User: The target is an inorganic pyrophosphatase from Mycoplasmatota, an enzyme that splits pyrophosphate into phosphate. Where does this 66-residue minibinder sit on it?

Target sequence: MKLNVTIEIPKNSNIKYEYDRATKEIMVDRILHGSMVYPHNYGFLKEALDYDGDELDVLVFADQAFQPGIKVPARVLGAMKMIDGGETDTKLLAVIDVDPRYKHINNFKDIPLHWLAEVQDFFENYKNLQNKKVKILGFEDEIWAQKEYEECVLLMKEYGHLKKDEFVTKMMKERPEKYIK

Starting binder: SEEEDERDAGEHERLSELIAEYGEQKQEAEERGDEEAARRAEELHAEMFEALGEVVSAYVRRKRRQ

Predicted structure:
Amino acid sequence: MKLNVTIEIPKNSNIKYEYDRATKEIMVDRILHGSMVYPHNYGFLKEALDYDGDELDVLVFADQAFQPGIKVPARVLGAMKMIDGGETDTKLLAVIDVDPRYKHINNFKDIPLHWLAEVQDFFENYKNLQNKKVKILGFEDEIWAQKEYEECVLLMKEYGHLKKDEFVTKMMKERPEKYIK
Amino acid sequence: SEEEDERDAGEHERLSELIAEYGEQKQEAEERGDEEAARRAEELHAEMFEALGEVVSAYVRRKRRQ
């Protein structure tokens, strides 16, 4: 599955840029409190609404850091599921689609162990100085990721007009299994 | 250690291959309408992903100590 990902946070950044759907601007949300940096480019899909009320997030593997606000073509390899702030959070895992150095990376099995470890270690620990815990639930393949993407696209079409808290409240009532620990 | 790294990389590769194989077996069983084979392949696929998650987590914890 190929997607156009809007980059929010460049590879190796400790600046948490954040897209505001209402203003359509990218702003500095914060500087990370710890010494960790994002291990890969981090972005979102404008067309996809996740169950946390934000756009569906994507990590994009590449050698380069991409500027915030730039769209990049990416191939989806799978997903990582986690709990952050008591809510299930999904990160799609993808690779840059326009670099011949990565043409051999097409499926979840092609992701090196250390790349999975970097991503897991980062999200488990980047909030340690905020005394907040993130729990990694595990990984899924590209088939699961495609189904999740398609569901999130439908959520955006049906509920994208709702405020974040209104959407989450409605979904917790209608789809409680998406919020159960 | 370097030996532990090689073991973890080998397990990751083995489990990733099994995930791909069981994913294919599930798809093939669904295409031929064999519901029992599809369910069994899905169970094995999910078990291999759970095992993979354990390998990644153990690898992360070991690297933190080094």

Reply: Its two helices lie against the target's helical stretch from Phe108 to Asn125 and the nearby segment from Phe139 to Ile143. All structures and effects here are model predictions, untested by experiment.

User: The first trial makes two replacements in the binder's second helix, Phe49 to Tyr and Tyr59 to Pro. Phe49 packs against target Phe108 and Phe139 through Asp141. Tyr59 touches target Leu113, His114 and Ala117, hydrogen-bonding to His114. What happens?

Reply: The pair is far inferior by the score, so the starting design remains the parent, the best so far. No reliable pose emerges. Proline probably disrupts the helix, but the two effects cannot be separated.

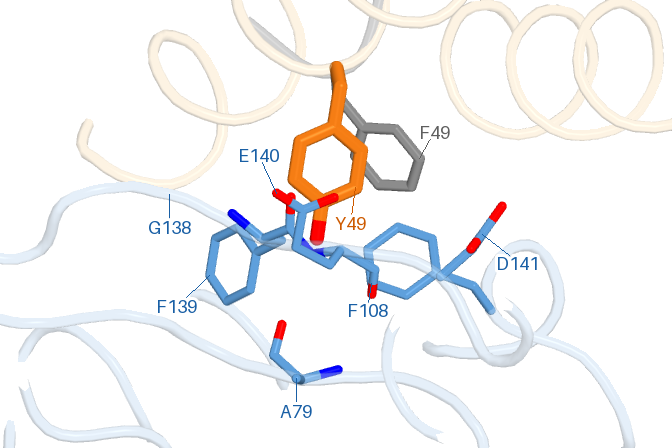
Phe49 to Tyr, overlaid on the earlier pose near target Phe108 and Phe139, with the old side chain gray, the new one orange and target residues blue. Only one of the repeated predictions is pictured each time, with dashes for its possible hydrogen bonds; the text counts only contacts that most of the models share.

User: What about His12 to Tyr, in the first helix? The histidine hydrogen-bonds to the backbone of target Ile111 and rests on Pro112 and Leu113.

Reply: Predicted binding is much stronger, and this becomes the parent. Tyrosine keeps those contacts and adds packing against target Ile111 and Leu116. Its larger ring probably covers more of this hydrophobic patch while its hydroxyl satisfies the backbone.

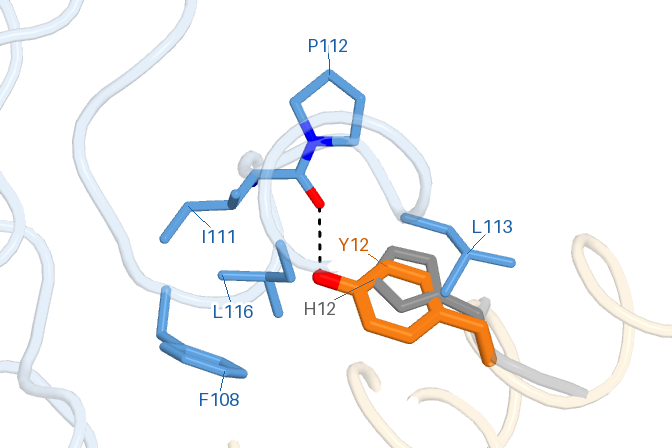
His12 to Tyr beside target Ile111, Pro112, Leu113 and Leu116.

User: And Tyr12 to Gln, given those same four target neighbors?

Reply: Predicted affinity is much lower, so tyrosine stays. Glutamine retains the backbone bond but loses packing on target Ile111 and Pro112, and several contacts shift elsewhere. The hydrogen bond alone appears insufficient.

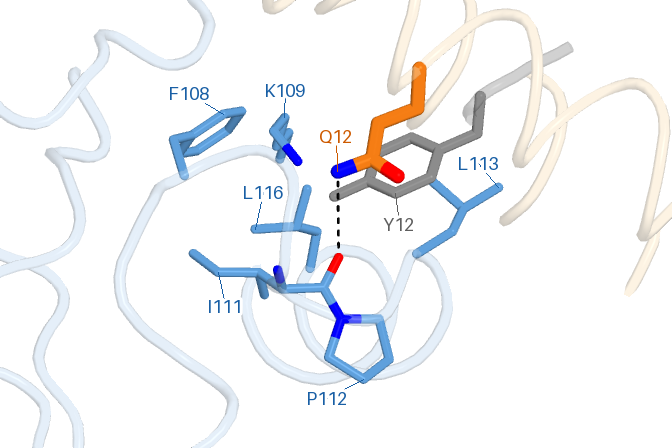
Tyr12 to Gln beside target Ile111, Pro112, Leu113 and Leu116.

User: In the second helix, Leu52 packs on target Phe108. How does Leu52 to Phe fare?

Reply: The predicted effect is negative, and leucine remains. The ring reaches target Leu116 and Phe139 as well as Phe108, so the contacts do not explain the loss. Crowding is one possibility.

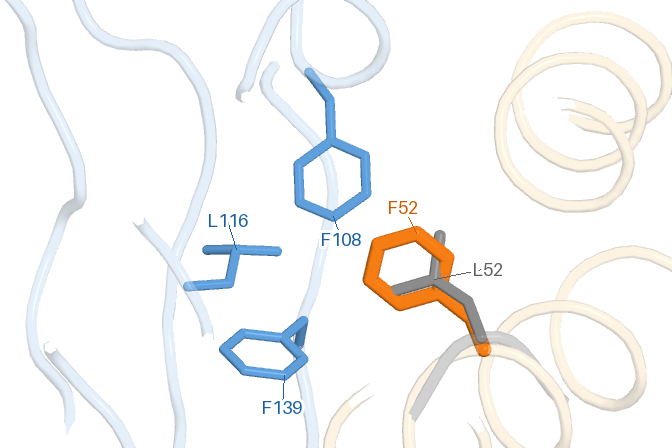
Leu52 to Phe near target Phe108, Leu116 and Phe139.

User: Next is Tyr12 to Lys, where the ring lies on the target patch around Leu113.

Reply: It is inferior by the score and is dropped. Lysine hydrogen-bonds to the backbones of target Lys109 and Ile111 but packs only on Leu113. The extra bond apparently cannot make up for the ring's coverage.

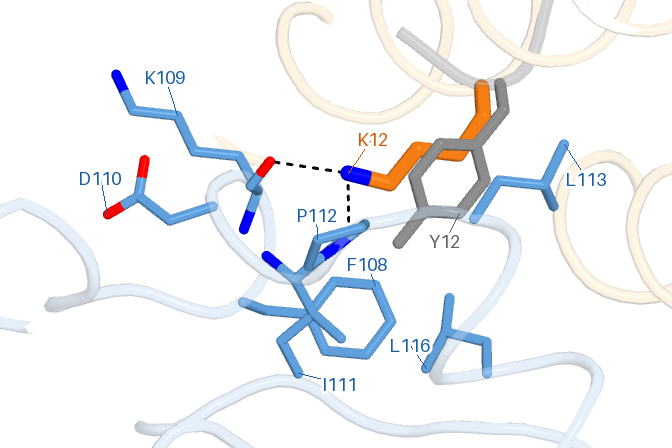
Tyr12 to Lys near target Lys109, Ile111 and Leu113.

User: One helical turn along, Ser16 touches target Lys109. What does Ser16 to Arg do?

Reply: Predicted binding is weaker, so serine stays. Arginine keeps that contact and adds hydrogen bonds to the backbones of target Lys109 and Ile111. Burying a long, positive side chain beside a lysine may cost more than those bonds return.

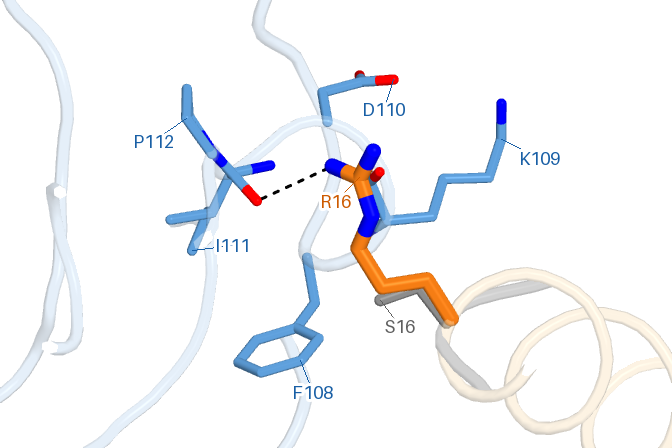
Ser16 to Arg near target Lys109 and Ile111.

User: How about Phe49 to Lys? The ring sits against target Phe108, Phe139, Glu140 and Asp141.

Reply: Predicted affinity is about the same, and the parent stands. Lysine gives up most of that packing but forms a salt bridge with target Glu140, while binder Ile19 and Leu52 gain contacts. The gains and losses may cancel.

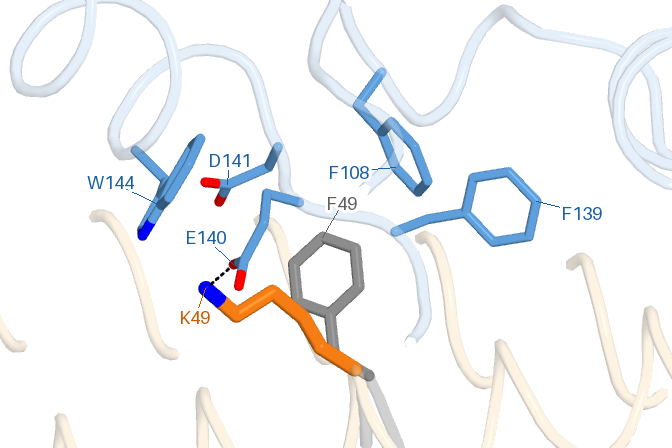
Phe49 to Lys near target Phe108, Glu140 and Asp141.

User: And Tyr12 to Val, where tyrosine both packs on the target and bonds to its Ile111 backbone?

Reply: The predicted effect is strongly negative, so Tyr12 is kept. Valine touches only target Leu113 and cannot make the side-chain hydrogen bond. Hydrophobicity without reach seems to offer little here.

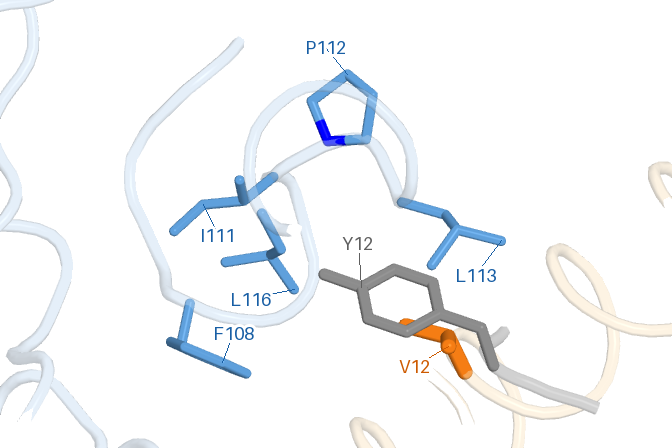
Tyr12 to Val near target Ile111, Leu113 and Leu116.

User: This trial combines Phe49 to Glu with Tyr59 to Phe. Phe49 borders target Phe108 and the acidic Glu140 and Asp141, while Tyr59 hydrogen-bonds to target His114.

Reply: Predicted binding is much weaker, and neither is kept. Glu49 bonds to the backbone of target Asp141, but leaves Phe108 and brings negative charge close to both acids, which probably repel it. Phe59 loses target His114 while still touching Leu113 and Ala117.

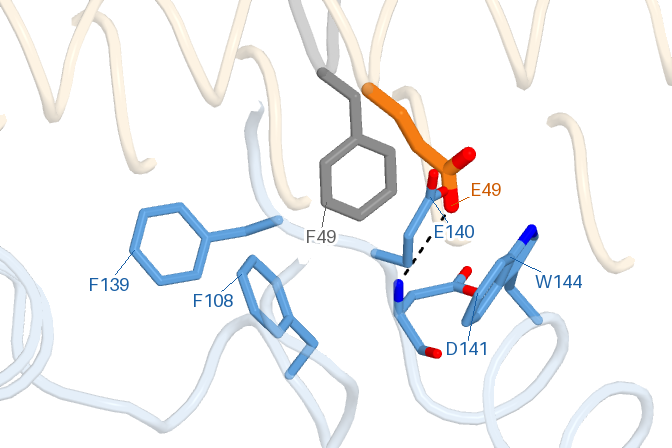
Phe49 to Glu near target Phe108, Glu140 and Asp141.

User: From the same parent, with the same contacts, what about Phe49 to Leu together with Tyr59 to Phe?

Reply: This pair is superior by the score and becomes the parent. Leu49 packs on target Phe108 and Glu140, and Phe59 on Leu113 and Ala117. Binder Ile19 gains contact with target Phe108, while binder Arg64 trades its Glu124 salt bridge for contact with Asn125.

Only position 49 differs from the previous trial, so leucine suits it much better than glutamate, probably by packing without repulsion. The gain over the old parent cannot be assigned to either replacement alone.

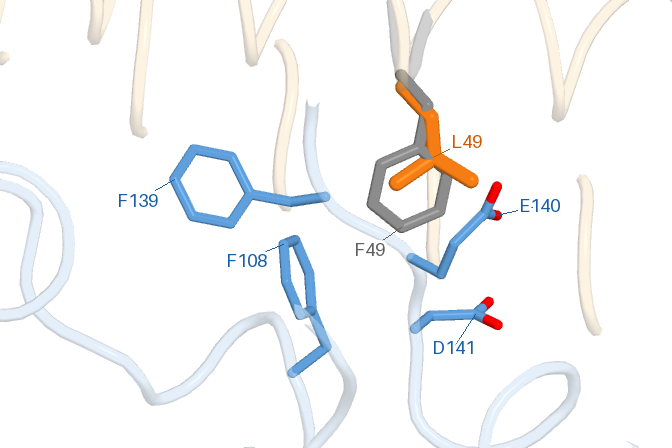
Phe49 to Leu near target Phe108 and Glu140.

User: Near the binder's end, Arg64 now forms a salt bridge with target Asp121 and touches Asn125. What follows from Arg64 to Leu?

Reply: Predicted affinity is far lower, and arginine stays. Leucine only grazes those two residues, and binder Ile19 loses target Phe108. The missing charge pair is the likely cause.

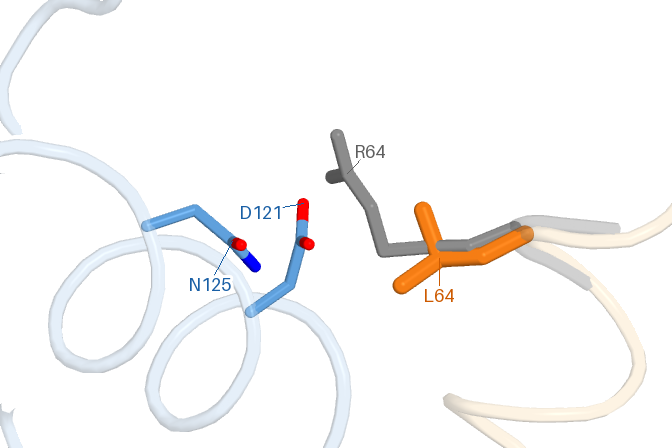
Arg64 to Leu near target Asp121 and Asn125.

User: Ala20, in the first helix, just brushes target Lys109. Does Ala20 to Ser matter?

Reply: The predicted effect is essentially neutral, so alanine remains. Serine makes the same faint contact, and its hydroxyl seems to find no partner.

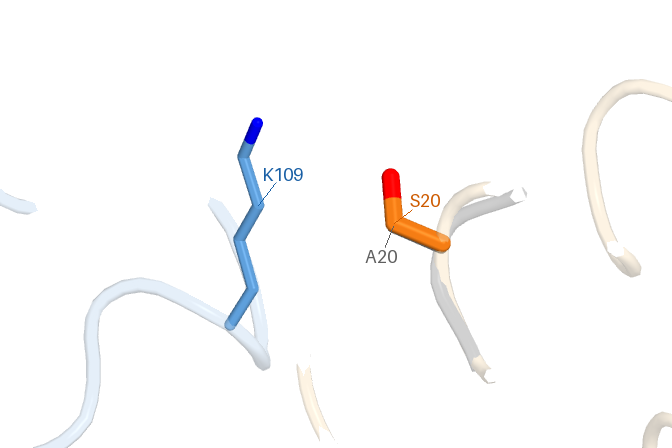
Ala20 to Ser near target Lys109.

User: Further along that helix, Lys26 lies close to target Lys147. What about Lys26 to Met?

Reply: Predicted binding is stronger, making this the parent. Methionine packs against target Ile143, although binder Ile19 loses its Phe108 contact. Removing the repulsion between lysines and adding hydrophobic contact may both help.

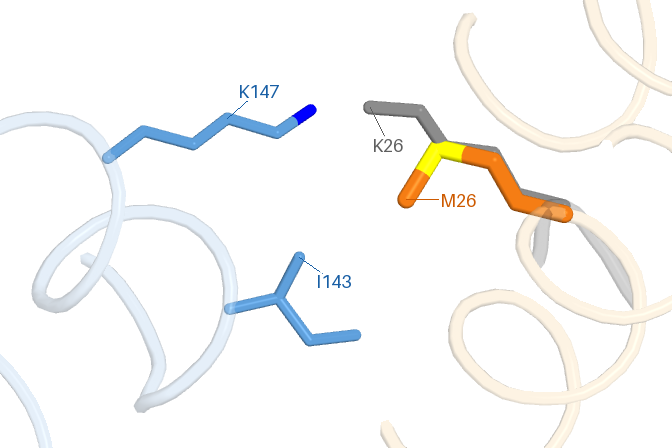
Lys26 to Met near target Ile143 and Lys147.

User: His45, in the second helix, hydrogen-bonds to target Asp141. How does His45 to Asn compare?

Reply: It is level by the score, and histidine stays. Asparagine makes the same bond, suggesting that either donor serves. Binder Ile19 and Ala20 pick up contacts with no evident benefit.

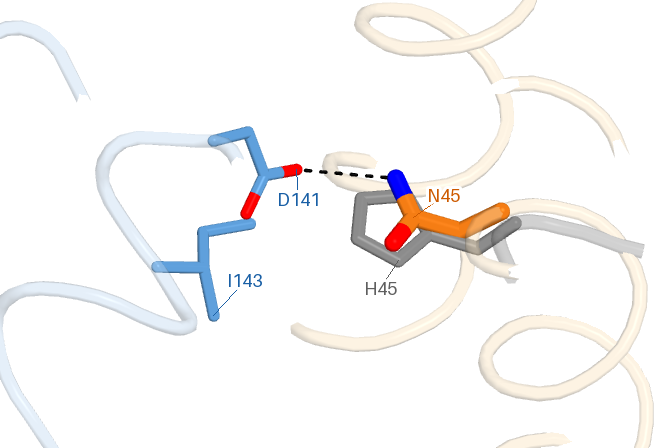
His45 to Asn near target Asp141 and Ile143.

User: What about Asp8 to Ala with Ser16 to Ala? Asp8 hardly reaches target Leu113, and Ser16 rests on target Lys109.

Reply: Predicted affinity is practically unchanged, and the parent is retained. Both alanines reproduce the earlier contacts, so neither polar group appears essential, though they are only assessed together.

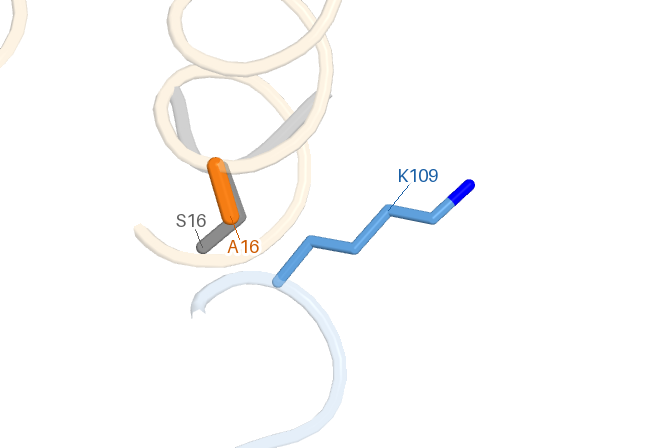
Ser16 to Ala near target Lys109.

User: And Glu2 to Arg, at the binder's start, where glutamate has no lasting contact with the target?

Reply: Predicted binding holds about steady, so glutamate remains. Arginine finds no stable partner either, and the position is probably too remote for its charge to matter.

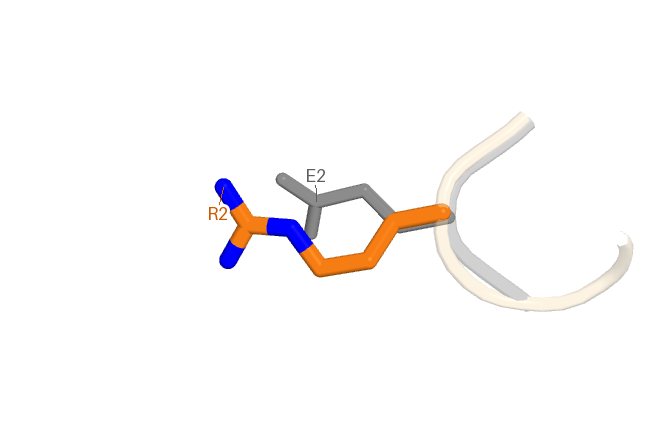
Glu2 to Arg, with no target residue close enough to be drawn.

User: Which design is best overall?

Reply: The one carrying His12 to Tyr, Lys26 to Met, Phe49 to Leu and Tyr59 to Phe. It is far superior to the start by the score, and its interface is predicted with confidence.

Final binder: SEEEDERDAGEYERLSELIAEYGEQMQEAEERGDEEAARRAEELHAEMLEALGEVVSAFVRRKRRQ

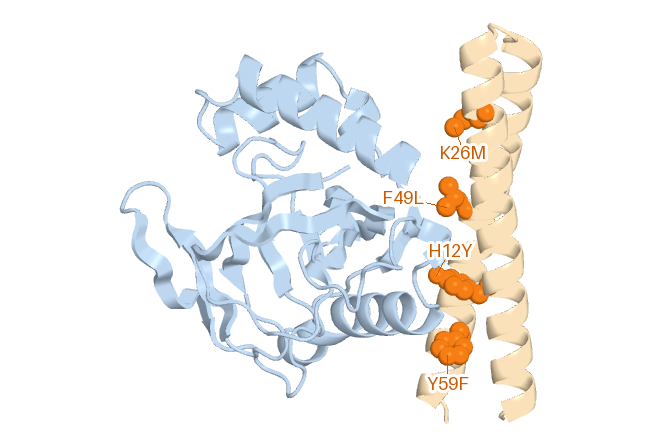
The final complex, with the target pale blue, the binder pale orange and side chains that differ from the start as orange spheres.

User: What does this target want from a binder?

Reply: The predictions favor tyrosine at binder position 12, covering the target's Ile111 to Leu116 patch while bonding to its backbone. They also favor arginine at 64, paired with target Asp121, and methionine at 26, against target Ile143.

Leu49 and Phe59 are favored as a pair, with Leu52 on target Phe108, a small residue at 16, and a hydrogen-bond donor at 45 for target Asp141. Binder Val56, Ser57 and Val60 also contact the target's helix, but are never varied.

The predictions argue against giving up the ring at 12 or the charge at 64, and against glutamate at 49, lysine at 26, arginine at 16, phenylalanine at 52 and probably proline within the second helix.